# Mutating an antibody Fv against a GIY-YIG domain protein

The starting design is an antibody Fv, a pair of heavy and light variable domains, which the modelling cannot place on its target with confidence. That target is a GIY-YIG domain-containing protein from Atribacterota, possibly just one domain of it. Every structure here is predicted, and every binding outcome is inferred from those structures without measurement.

Target sequence: MSTYLLFLKLPKITNIPVGKLGQFSFPAGQYIYVGRAKKNLETRLERHQRKNKTLHWHIDYLLHYAKLEKIITYDGNDECGLAKHLAFQPGITAPVSKFGSSDCSCGSHLFHLNGSHSSLGLPPGYTIFFNS

Starting design: VH: DVQLQESGPSLVKPSQTLSLTCSVTGDSISSGYWSWIRKFPGNRLEYMGYVTSSGNTFYNPSLKSRISITRDTSKNQYYLDLNSVTTEDTATYYCANEYGLYWGQGTLVTVSA VL: DIVLTQSPATLSVTPGNSVSLSCRASQSVEVNLHWYQQKSHESPRLLIKYASTSLSGIPSRFRGRGRGTRFRLSINSVETEDFGMYFCQQASERTVTFGGGTKLEIK

Predicted structure:
């Protein structure tokens, strides 16, 4: 089981319907999504990179409009801990409550950054899977 | 409020394994990053590593062959084992969450014959 | 590893005066630099996270600044409870490292 981060760029403010959660206005800029894979991590991450796919998860709706720029992975199922770590950092907001967090007491697994993701503090011990 | 408390022996002989327990109250270790940090005589701090709720670990490369950090989520505890200690491992050992938001009181461990 | 060099090693000050503590990184850590205080017989206490963000309950006389390789912790109008050790810490790399500390003591 693995935990991963998707780094996204949304080029302009966009109104996006997110499955059953509703329709939301997403500000332009940088986003981080926290996900996990029980099995077949590489297949899951390759699916996130495809543009032509059936929309299934909350993140799929955002990926339709945003550019996926980077993927990093951690061993183990630490999705909630990683989300709490990101929420702790200055300049980070969660624009959509309950985004991708149905299994977790966290408020959201999707974060918007007011600055460059290169200034973001990440827990050590990750692997870069993809970097555009 | 989150509280962390170290427990274990205060004296360990060279070549033995130093074993410590961190007991956590006020938060669950079922999520987050749970760390060990030590302070040597002369006020030098060293980050030792973390364990997560899933048992995933990160270890300081300088300790990698000697360190093990484990947890028991049912007891809300996590543990440090440092193998093959020498007098250079004499330090105050702290448990801490994340990268040091909350620290335990610390426990002095002396390595001496 | 990223080496953090703190200066001065010891800083003697009369209460009421202001001081500035320096931390220099051997390579850029951007804003991933944190400041801790450790008073005698106490555990380290996080004062400033990410170079300049104060934690809740930290007196406003403590202020952090910097980016890249050069960081400072300022203490305006030092009070007697401020004496002790101050450490910087970085966590922008695959490892976490601390500076050697600055001792703030009464003059």
């Amino acid at each position: 089981m693995s935990t991963y981060l998707l780094f996204l760029k949304l080029p302009k403010i966009t109104n996006i319907p997110v499955g059953k959660l509703g329709q939301f206005s997403f500000p332009a800029g940088q986003y981080i999504y926290v996900g996990r894979a029980k099995k077949n991590l590489e297949t899951r991450l390759e699916r996130h990179q495809r543009k032509n796919k059936t929309l299934h998860w909350h993140i799929d709706y955002l990926l339709h409009y945003a550019k996926l720029e980077k993927i990093i992975t951690y061993d183990g199922n630490d999705e909630c801990g990683l989300a709490k770590h990101l929420a702790f950092q200055p300049g980070i907001t969660a624009p959509v409550s309950k985004f991708g967090s149905s299994d977790c007491s966290c408020g959201s697994h999707l974060f918007h950054l007011n600055g460059s993701h290169s200034s973001l503090g990440l827990p050590p011990g990750y692997t870069i899977f993809f970097n555009s | 409020d989150v509280q962390l408390q170290e427990s274990g022996p205060s004296l360990v002989k060279p070549s033995q394994t130093l074993s410590l327990t961190c007991s956590v109250t006020g938060d669950s270790i079922s999520s987050g990053y749970w760390s060990w940090i030590r302070k040597f005589p002369g006020n030098r701090l060293e980050y030792m590593g973390y364990v997560t709720s899933s048992g995933n670990t990160f270890y300081n490369p300088s300790l990698k062959s000697r360190i093990s950090i484990t947890r028991d989520t049912s007891k809300n505890q996590y543990y440090l084992d440092l193998n093959s200690v020498t007098t250079e491992d004499t330090a105050t050992y702290y448990c801490a969450n994340e990268y040091g938001l909350y620290w335990g009181q610390g426990t002095l461990v002396t390595v001496s014959a | 590893d990223i080496v953090l060099t703190q200066s001065p090693a010891t800083l003697s000050v009369t209460p009421g005066n202001s001081v500035s503590l320096s931390c220099r990184a051997s390579q850029s850590v951007e804003v991933n630099l944190h400041w801790y205080q450790q008073k005698s017989h106490e555990s380290p206490r996080l004062l400033i996270k990410y170079a300049s963000t104060s934690l809740s309950g930290i007196p406003s006389r403590f202020r952090g600044r910097g980016r890249g390789t050069r960081f400072r912790l300022s203490i305006n109008s030092v009070e007697t409870e401020d004496f002790g050790m101050y450490f910087c810490q970085q966590a922008s790399e695959r490892t976490v490292t601390f500076g050697g500390g600055t001792k703030l003591e009464i003059k």

Binder residues carry H: or L: for the heavy or light chain, and target residues have no prefix. Numbering runs sequentially along each chain and follows no antibody scheme. Each trial mutates the best design so far, called the parent, and is compared with it.

## Trial 1: H:N56→S

What does H:N56→S in CDR-H2 do? The mutant is predicted to bind better and becomes the parent. The Fv now has a credible pose, with H:S56 hydrogen-bonding to the backbone of D75 and to D78. A short hydroxyl side chain may fit this acidic spot more easily than the longer amide, though the start offers no reliable contacts for comparison.

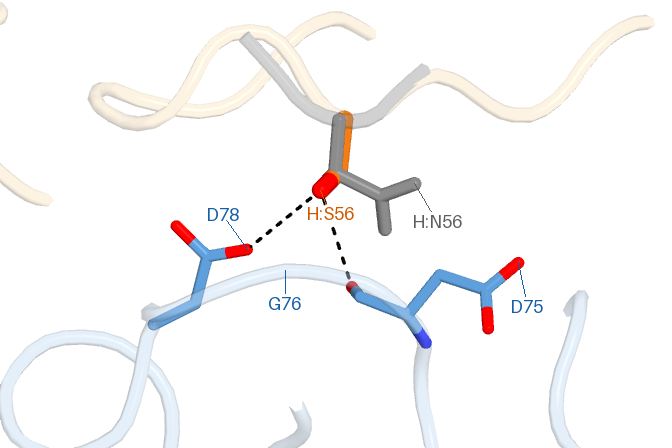
H:N56→S beside D75, G76 and D78, with the old side chain gray, the new one orange and target residues blue. Dashes in these pictures mark polar contacts in a single prediction; the text follows the consensus of the predictions, so the two can differ.

## Trial 2: H:Y33→S/L:T53→H

How does the design take H:Y33→S/L:T53→H, in CDR-H1 and CDR-L2? It is predicted to bind far more weakly, so the parent stays. In the parent, H:Y33 rests against P123, while L:T53 only grazes P90. The mutant has no dependable pose. Losing an aromatic ring against proline is a plausible cause, but the bulkier histidine could also contribute.

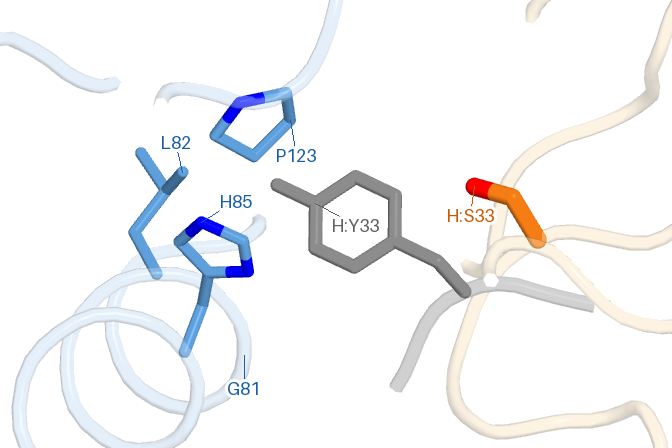
H:Y33→S with target residues G81, L82, H85 and P123.

## Trial 3: H:S31→I/H:F58→T

What follows from H:S31→I/H:F58→T, in CDR-H1 and CDR-H2? The result is a much poorer predicted binder and is set aside. H:S31 had hydrogen-bonded to K84, and H:F58 had covered P124 and G125. Isoleucine has no hydroxyl, and threonine has no broad flat face. Either loss could explain why the placement becomes uncertain.

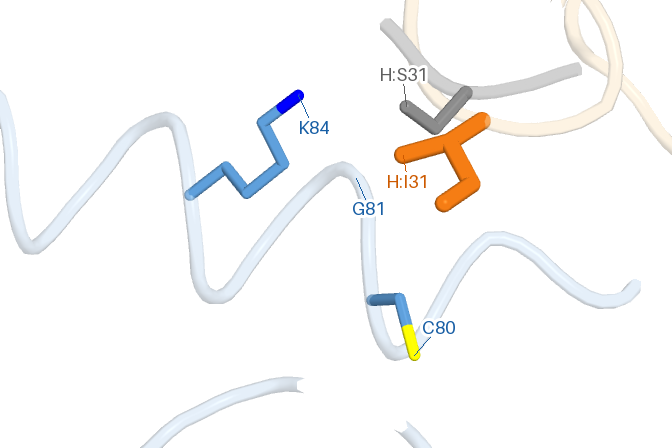
H:S31→I near C80, G81 and K84.

## Trial 4: L:N32→F

What happens with L:N32→F in CDR-L1? This design is predicted to bind far worse and is not kept. The asparagine hydrogen-bonded to S119 and the backbone of L120 and G121. Phenylalanine cannot make those bonds, and in this parent nothing seems to compensate, since the Fv no longer docks convincingly.

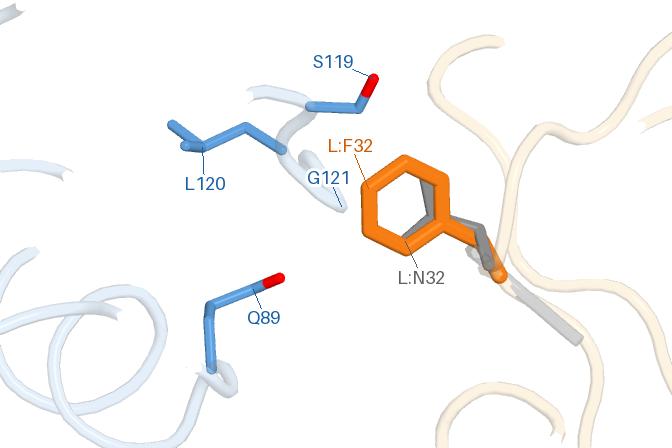
L:N32→F with Q89, S119, L120 and G121.

## Trial 5: H:Y33→F/H:Y99→P

How does H:Y33→F/H:Y99→P, in CDR-H1 and CDR-H3, compare? The pair is predicted to bind more tightly and is carried forward. H:F33 keeps the tyrosine's contact with P123 and adds G81 and L82, a nonpolar patch that may suit a ring without a hydroxyl. H:P99 gives up H85, P123 and P124 and meets F88 instead.

Elsewhere, L:L46 reaches F88, L:T53 settles against P90 and L:V96 meets P124. Hydrogen bonds from H:S56 to D78, H:E98 to H85 and L:E93 to Y126 disappear. Broader nonpolar contact seems to outweigh those losses, though this trial cannot divide the credit between the mutations.

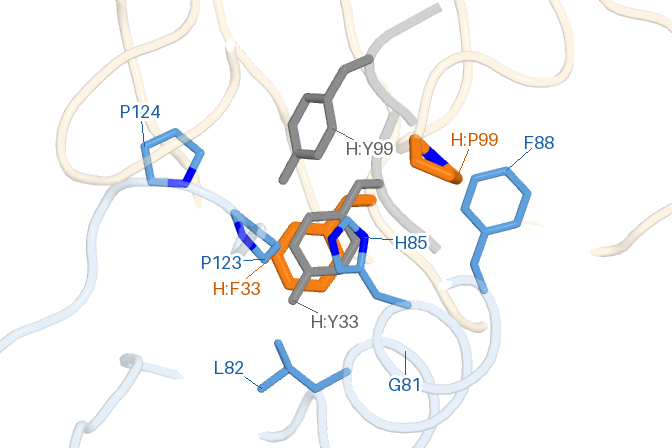
H:Y33→F/H:Y99→P among G81, L82, H85, F88, P123 and P124.

## Trial 6: H:S31→D/H:G32→S

What comes of H:S31→D/H:G32→S, neighbors in CDR-H1? The mutant is predicted to bind much more weakly, leaving the parent in place. H:S31 had bonded to K84, and H:G32 lay just within reach of G81. Aspartate might be expected to pair with the lysine, yet no trustworthy pose emerges. It may fit badly, or replacing glycine may crowd the target's helix or reshape the CDR.

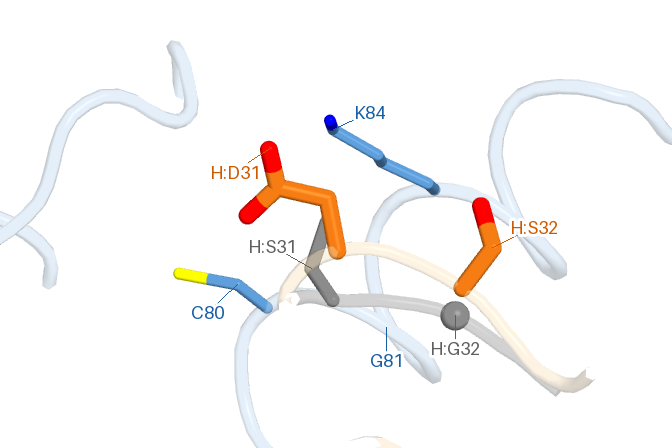
H:S31→D/H:G32→S beside C80, G81 and K84.

## Trial 7: H:F58→I

What is the effect of H:F58→I in CDR-H2? It gives a far poorer predicted binder, which is dropped. The ring that lay across P124 and G125 is gone, and the pose becomes unreliable. Isoleucine is also hydrophobic, so the position probably needs the shape or reach of phenylalanine as well.

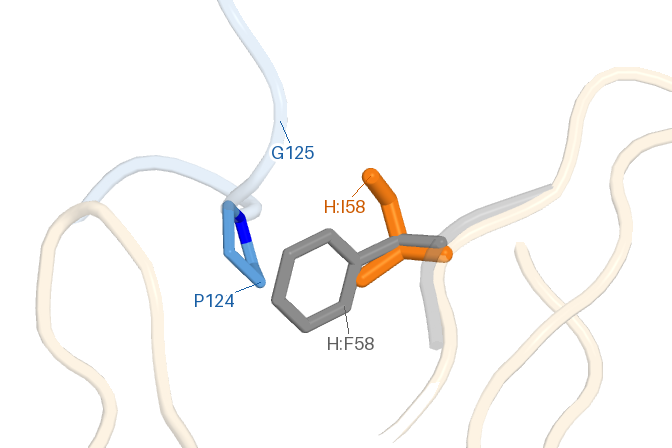
H:F58→I next to P124 and G125.

## Trial 8: H:F58→E

And H:F58→E? This too is predicted to bind far worse, and H:F58 stays. Again the Fv cannot be placed with confidence. P124 and G125 offer a carboxylate no opposite charge. The simplest reading of the threonine, isoleucine and glutamate variants is that all lack a flat ring to lay against this loop.

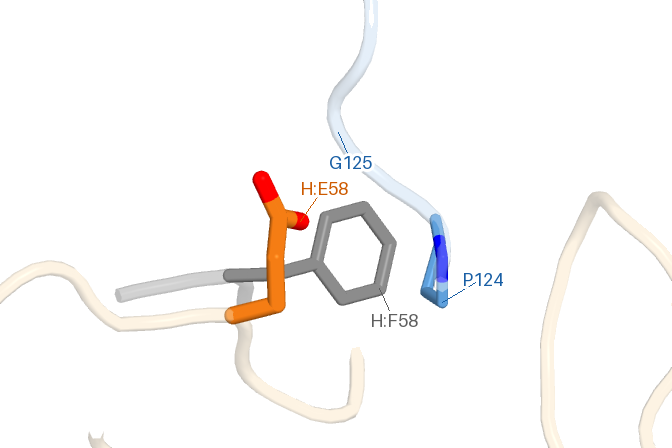
H:F58→E next to P124 and G125.

## Trial 9: H:P99→F

How does H:P99→F in CDR-H3 fare? It is predicted to bind more weakly, so proline remains. Phenylalanine leaves F88 and touches H85, P123 and P124, as the earlier tyrosine did. L:L46 also loses F88, while the hydrogen bonds from L:K49 to the F88 backbone and from L:E30 to S119 break. A compact proline may let the light chain sit closer than a large aromatic residue does here.

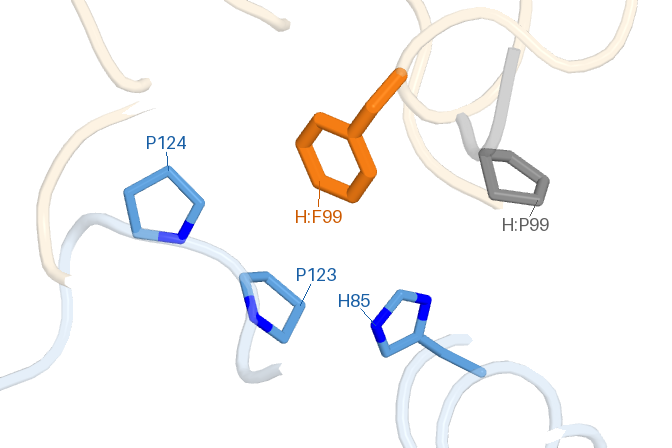
H:P99→F with H85, P123 and P124, the old binder superimposed on the new pose.

## Trial 10: H:S54→K/L:N32→H

What about H:S54→K/L:N32→H, in CDR-H2 and CDR-L1? The pair makes a poorer predicted binder and is not retained. H:K54 still touches N77 but loses the serine's hydrogen bond to D78, and H:T52 loses its own. Despite the opposite charges, no salt bridge replaces them.

L:H32 keeps the backbone bond to L120, trades the one to G121 for a bond to S119, and leans on L120 and G121. L:E30 no longer rests on S119. The disruption around D78 looks the likelier cost, but neither mutation is tested alone.

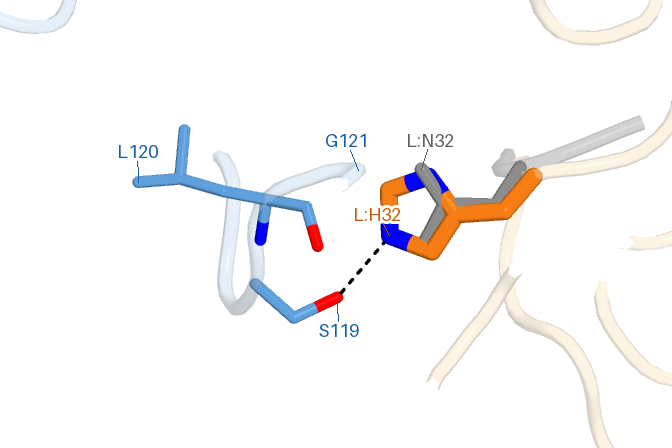
L:N32→H beside S119, L120 and G121.

## Trial 11: H:E98→Y/L:N32→F

Where does H:E98→Y/L:N32→F, in CDR-H3 and CDR-L1, lead? The design is predicted to bind much more tightly and becomes the parent. H:E98 hardly reached H85, whereas H:Y98 lies against H85, P123 and P124. An aromatic ring now occupies that patch while H:P99 stays in place. L:F32 exchanges backbone hydrogen bonds for close contact along S119, L120 and G121.

H:D27 gains a salt bridge to K84, H:S31 meets C80 and H:L101 meets F88. Contacts of H:F58 with G125, L:E30 with S119 and L:L46 with F88 are lost.

L:N32→F alone was very costly in trial 4, but positions H:33, H:98 and H:99 all differ now. Its effect may depend on those surroundings, or H:Y98 may supply most of the gain.

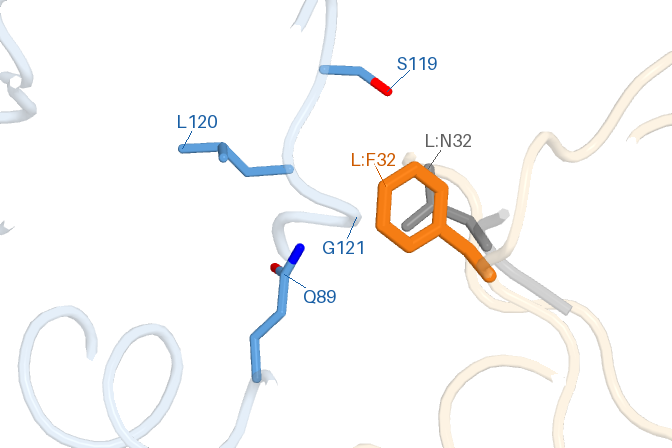
L:N32→F with Q89, S119, L120 and G121.

## Trial 12: H:Y50→F

What does H:Y50→F in CDR-H2 change? The mutant is predicted to bind worse, so tyrosine stays. The ring still touches P123 and P124, but the hydrogen bond to the P124 backbone goes with the hydroxyl. The H:D27 salt bridge and the contact of H:Y98 with P124 also vanish, suggesting that this hydroxyl helps position the wider interface.

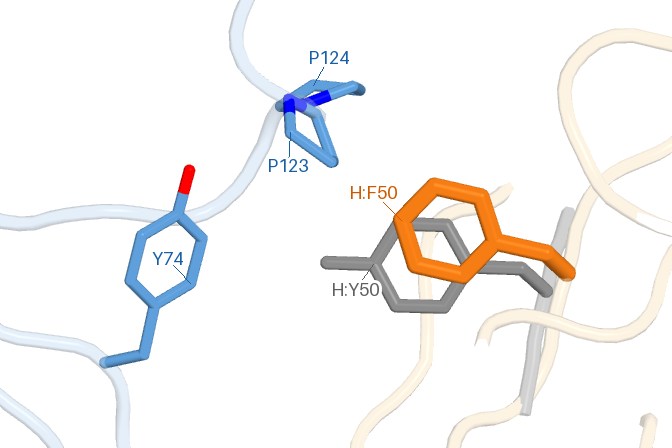
H:Y50→F near Y74, P123 and P124.

## Trial 13: L:R94→G

What is the result of L:R94→G in CDR-L3? It is predicted to bind about as well as the parent, which is retained. Both arginine and glycine only skim P124. Nearby, L:E30 and L:E93 gain contact with L120, and L:S92 forms a backbone hydrogen bond with G121. Meanwhile, L:E30 loses its bond to S119, L:F32 leaves S119 and L:E93 stops resting on G121. These exchanges appear to cancel.

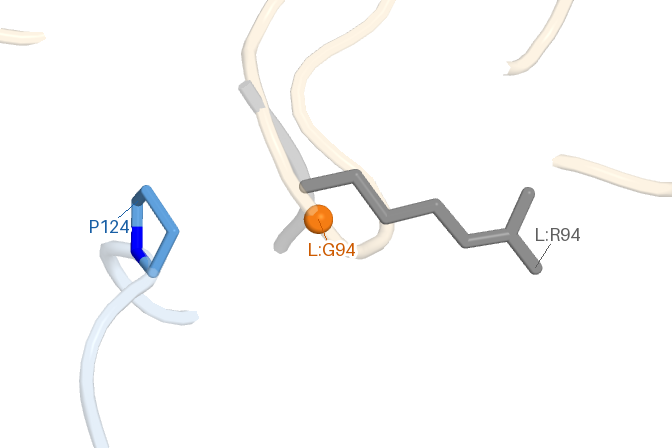
L:R94→G beside P124.

## Trial 14: L:F32→T

How does L:F32→T in CDR-L1 turn out? It is a poorer predicted binder, and phenylalanine is kept. Threonine hydrogen-bonds to S119 and touches G121 but loses L120, whose backbone now bonds to L:Y50. L:E30 loses its bond to S119, and L:E93 loses both its G121 contact and its bond to the L122 backbone. In this parent, a broad ring seems to support the target loop better than a small polar group.

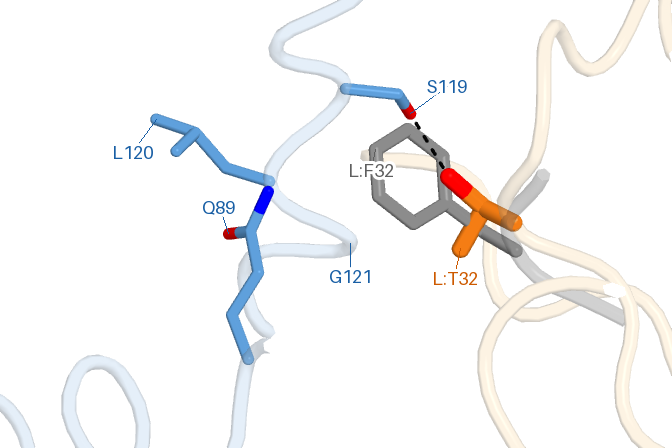
L:F32→T with Q89, S119, L120 and G121.

## Trial 15: H:Y50→F/L:R94→G

What does the combination H:Y50→F/L:R94→G give? It is predicted to bind far more weakly and is discarded. H:F50 loses the P124 backbone bond and the P123 contact, while L:G94 remains at the fringe of P124. H:Y98 slips off both prolines and L:E93 loses its bond to the L122 backbone, although L:E30 gains one to the backbone of S119.

The cost exceeds what the single mutations suggest. Perhaps the flexibility of glycine is tolerated only while H:Y50 holds the target loop.

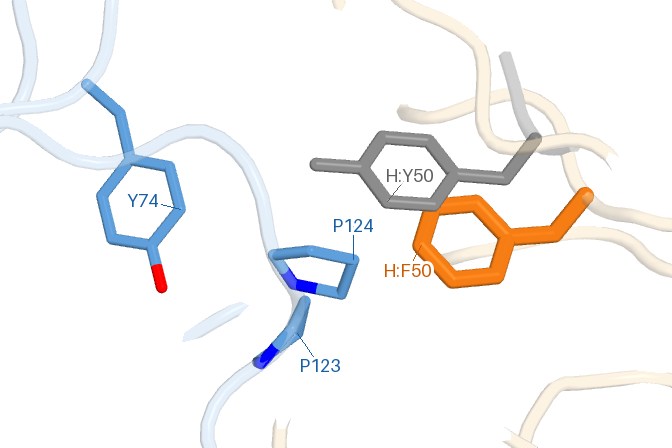
H:Y50→F near Y74, P123 and P124.

## Trial 16: H:S31→W/L:K49→Y

What happens with H:S31→W/L:K49→Y, in CDR-H1 and the light framework? The design is predicted to bind much worse, and the parent stands. H:W31 presses against K84 but loses the serine's hydrogen bond to it and the contact with C80. L:Y49 touches F88 and P90 but lacks the lysine's bond to the F88 backbone.

L:Y50 gains a bond to Q89, yet it and H:L101 both leave F88, and the H:D27 salt bridge breaks. Either new ring could be displacing its neighbors.

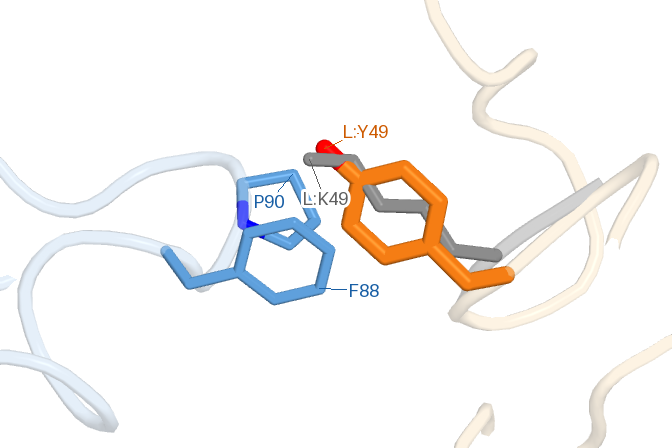
L:K49→Y beside F88 and P90.

## The resulting design

The best design comes from trial 11 and carries H:Y33→F/H:N56→S/H:E98→Y/H:Y99→P/L:N32→F. It is predicted to bind far more tightly than the start, and its interface is modelled with confidence.

Final design: VH: DVQLQESGPSLVKPSQTLSLTCSVTGDSISSGFWSWIRKFPGNRLEYMGYVTSSGSTFYNPSLKSRISITRDTSKNQYYLDLNSVTTEDTATYYCANYPGLYWGQGTLVTVSA VL: DIVLTQSPATLSVTPGNSVSLSCRASQSVEVFLHWYQQKSHESPRLLIKYASTSLSGIPSRFRGRGRGTRFRLSINSVETEDFGMYFCQQASERTVTFGGGTKLEIK

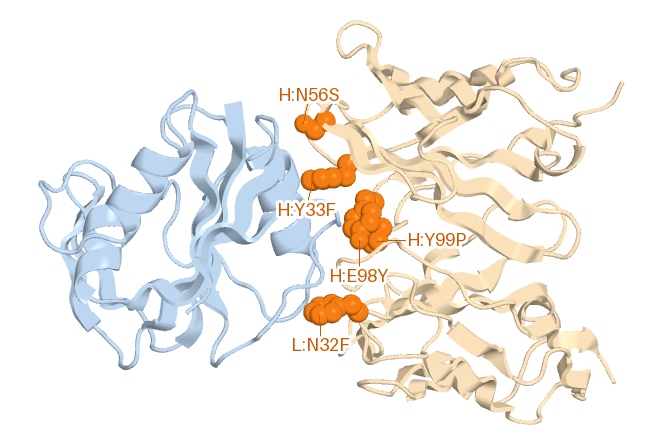
The whole final complex, with the target pale blue, the binder pale orange and side chains that differ from the start as orange spheres.

## What this target wants from a binder

The predictions favor aromatic rings around P123 and P124, supplied by H:F33, H:Y50, H:F58 and H:Y98. H:Y50 also needs its hydroxyl for the target backbone. At F88, they favor compact H:P99, accompanied by H:L101, L:K49 and L:Y50. Along the loop from S118 to Y126, L:F32 provides a flat face in the final context, while L:E30 and L:E93 provide hydrogen bonds.

Near D75 and D78, the favored side chains are small hydroxyls: H:T52, H:S53, H:S54 and H:S56. K84 is met by acidic H:D27 and small, polar H:S31.

The predictions argue against removing the ring at H:58, putting phenylalanine at H:99 or H:50, and shrinking L:F32 to threonine. Replacing H:S31, H:S54 or L:K49, or putting serine at H:33, also looks risky, though that evidence comes only from paired mutations. Finally, they favor judging each mutation in its current parent, since one that is neutral alone can be costly in combination.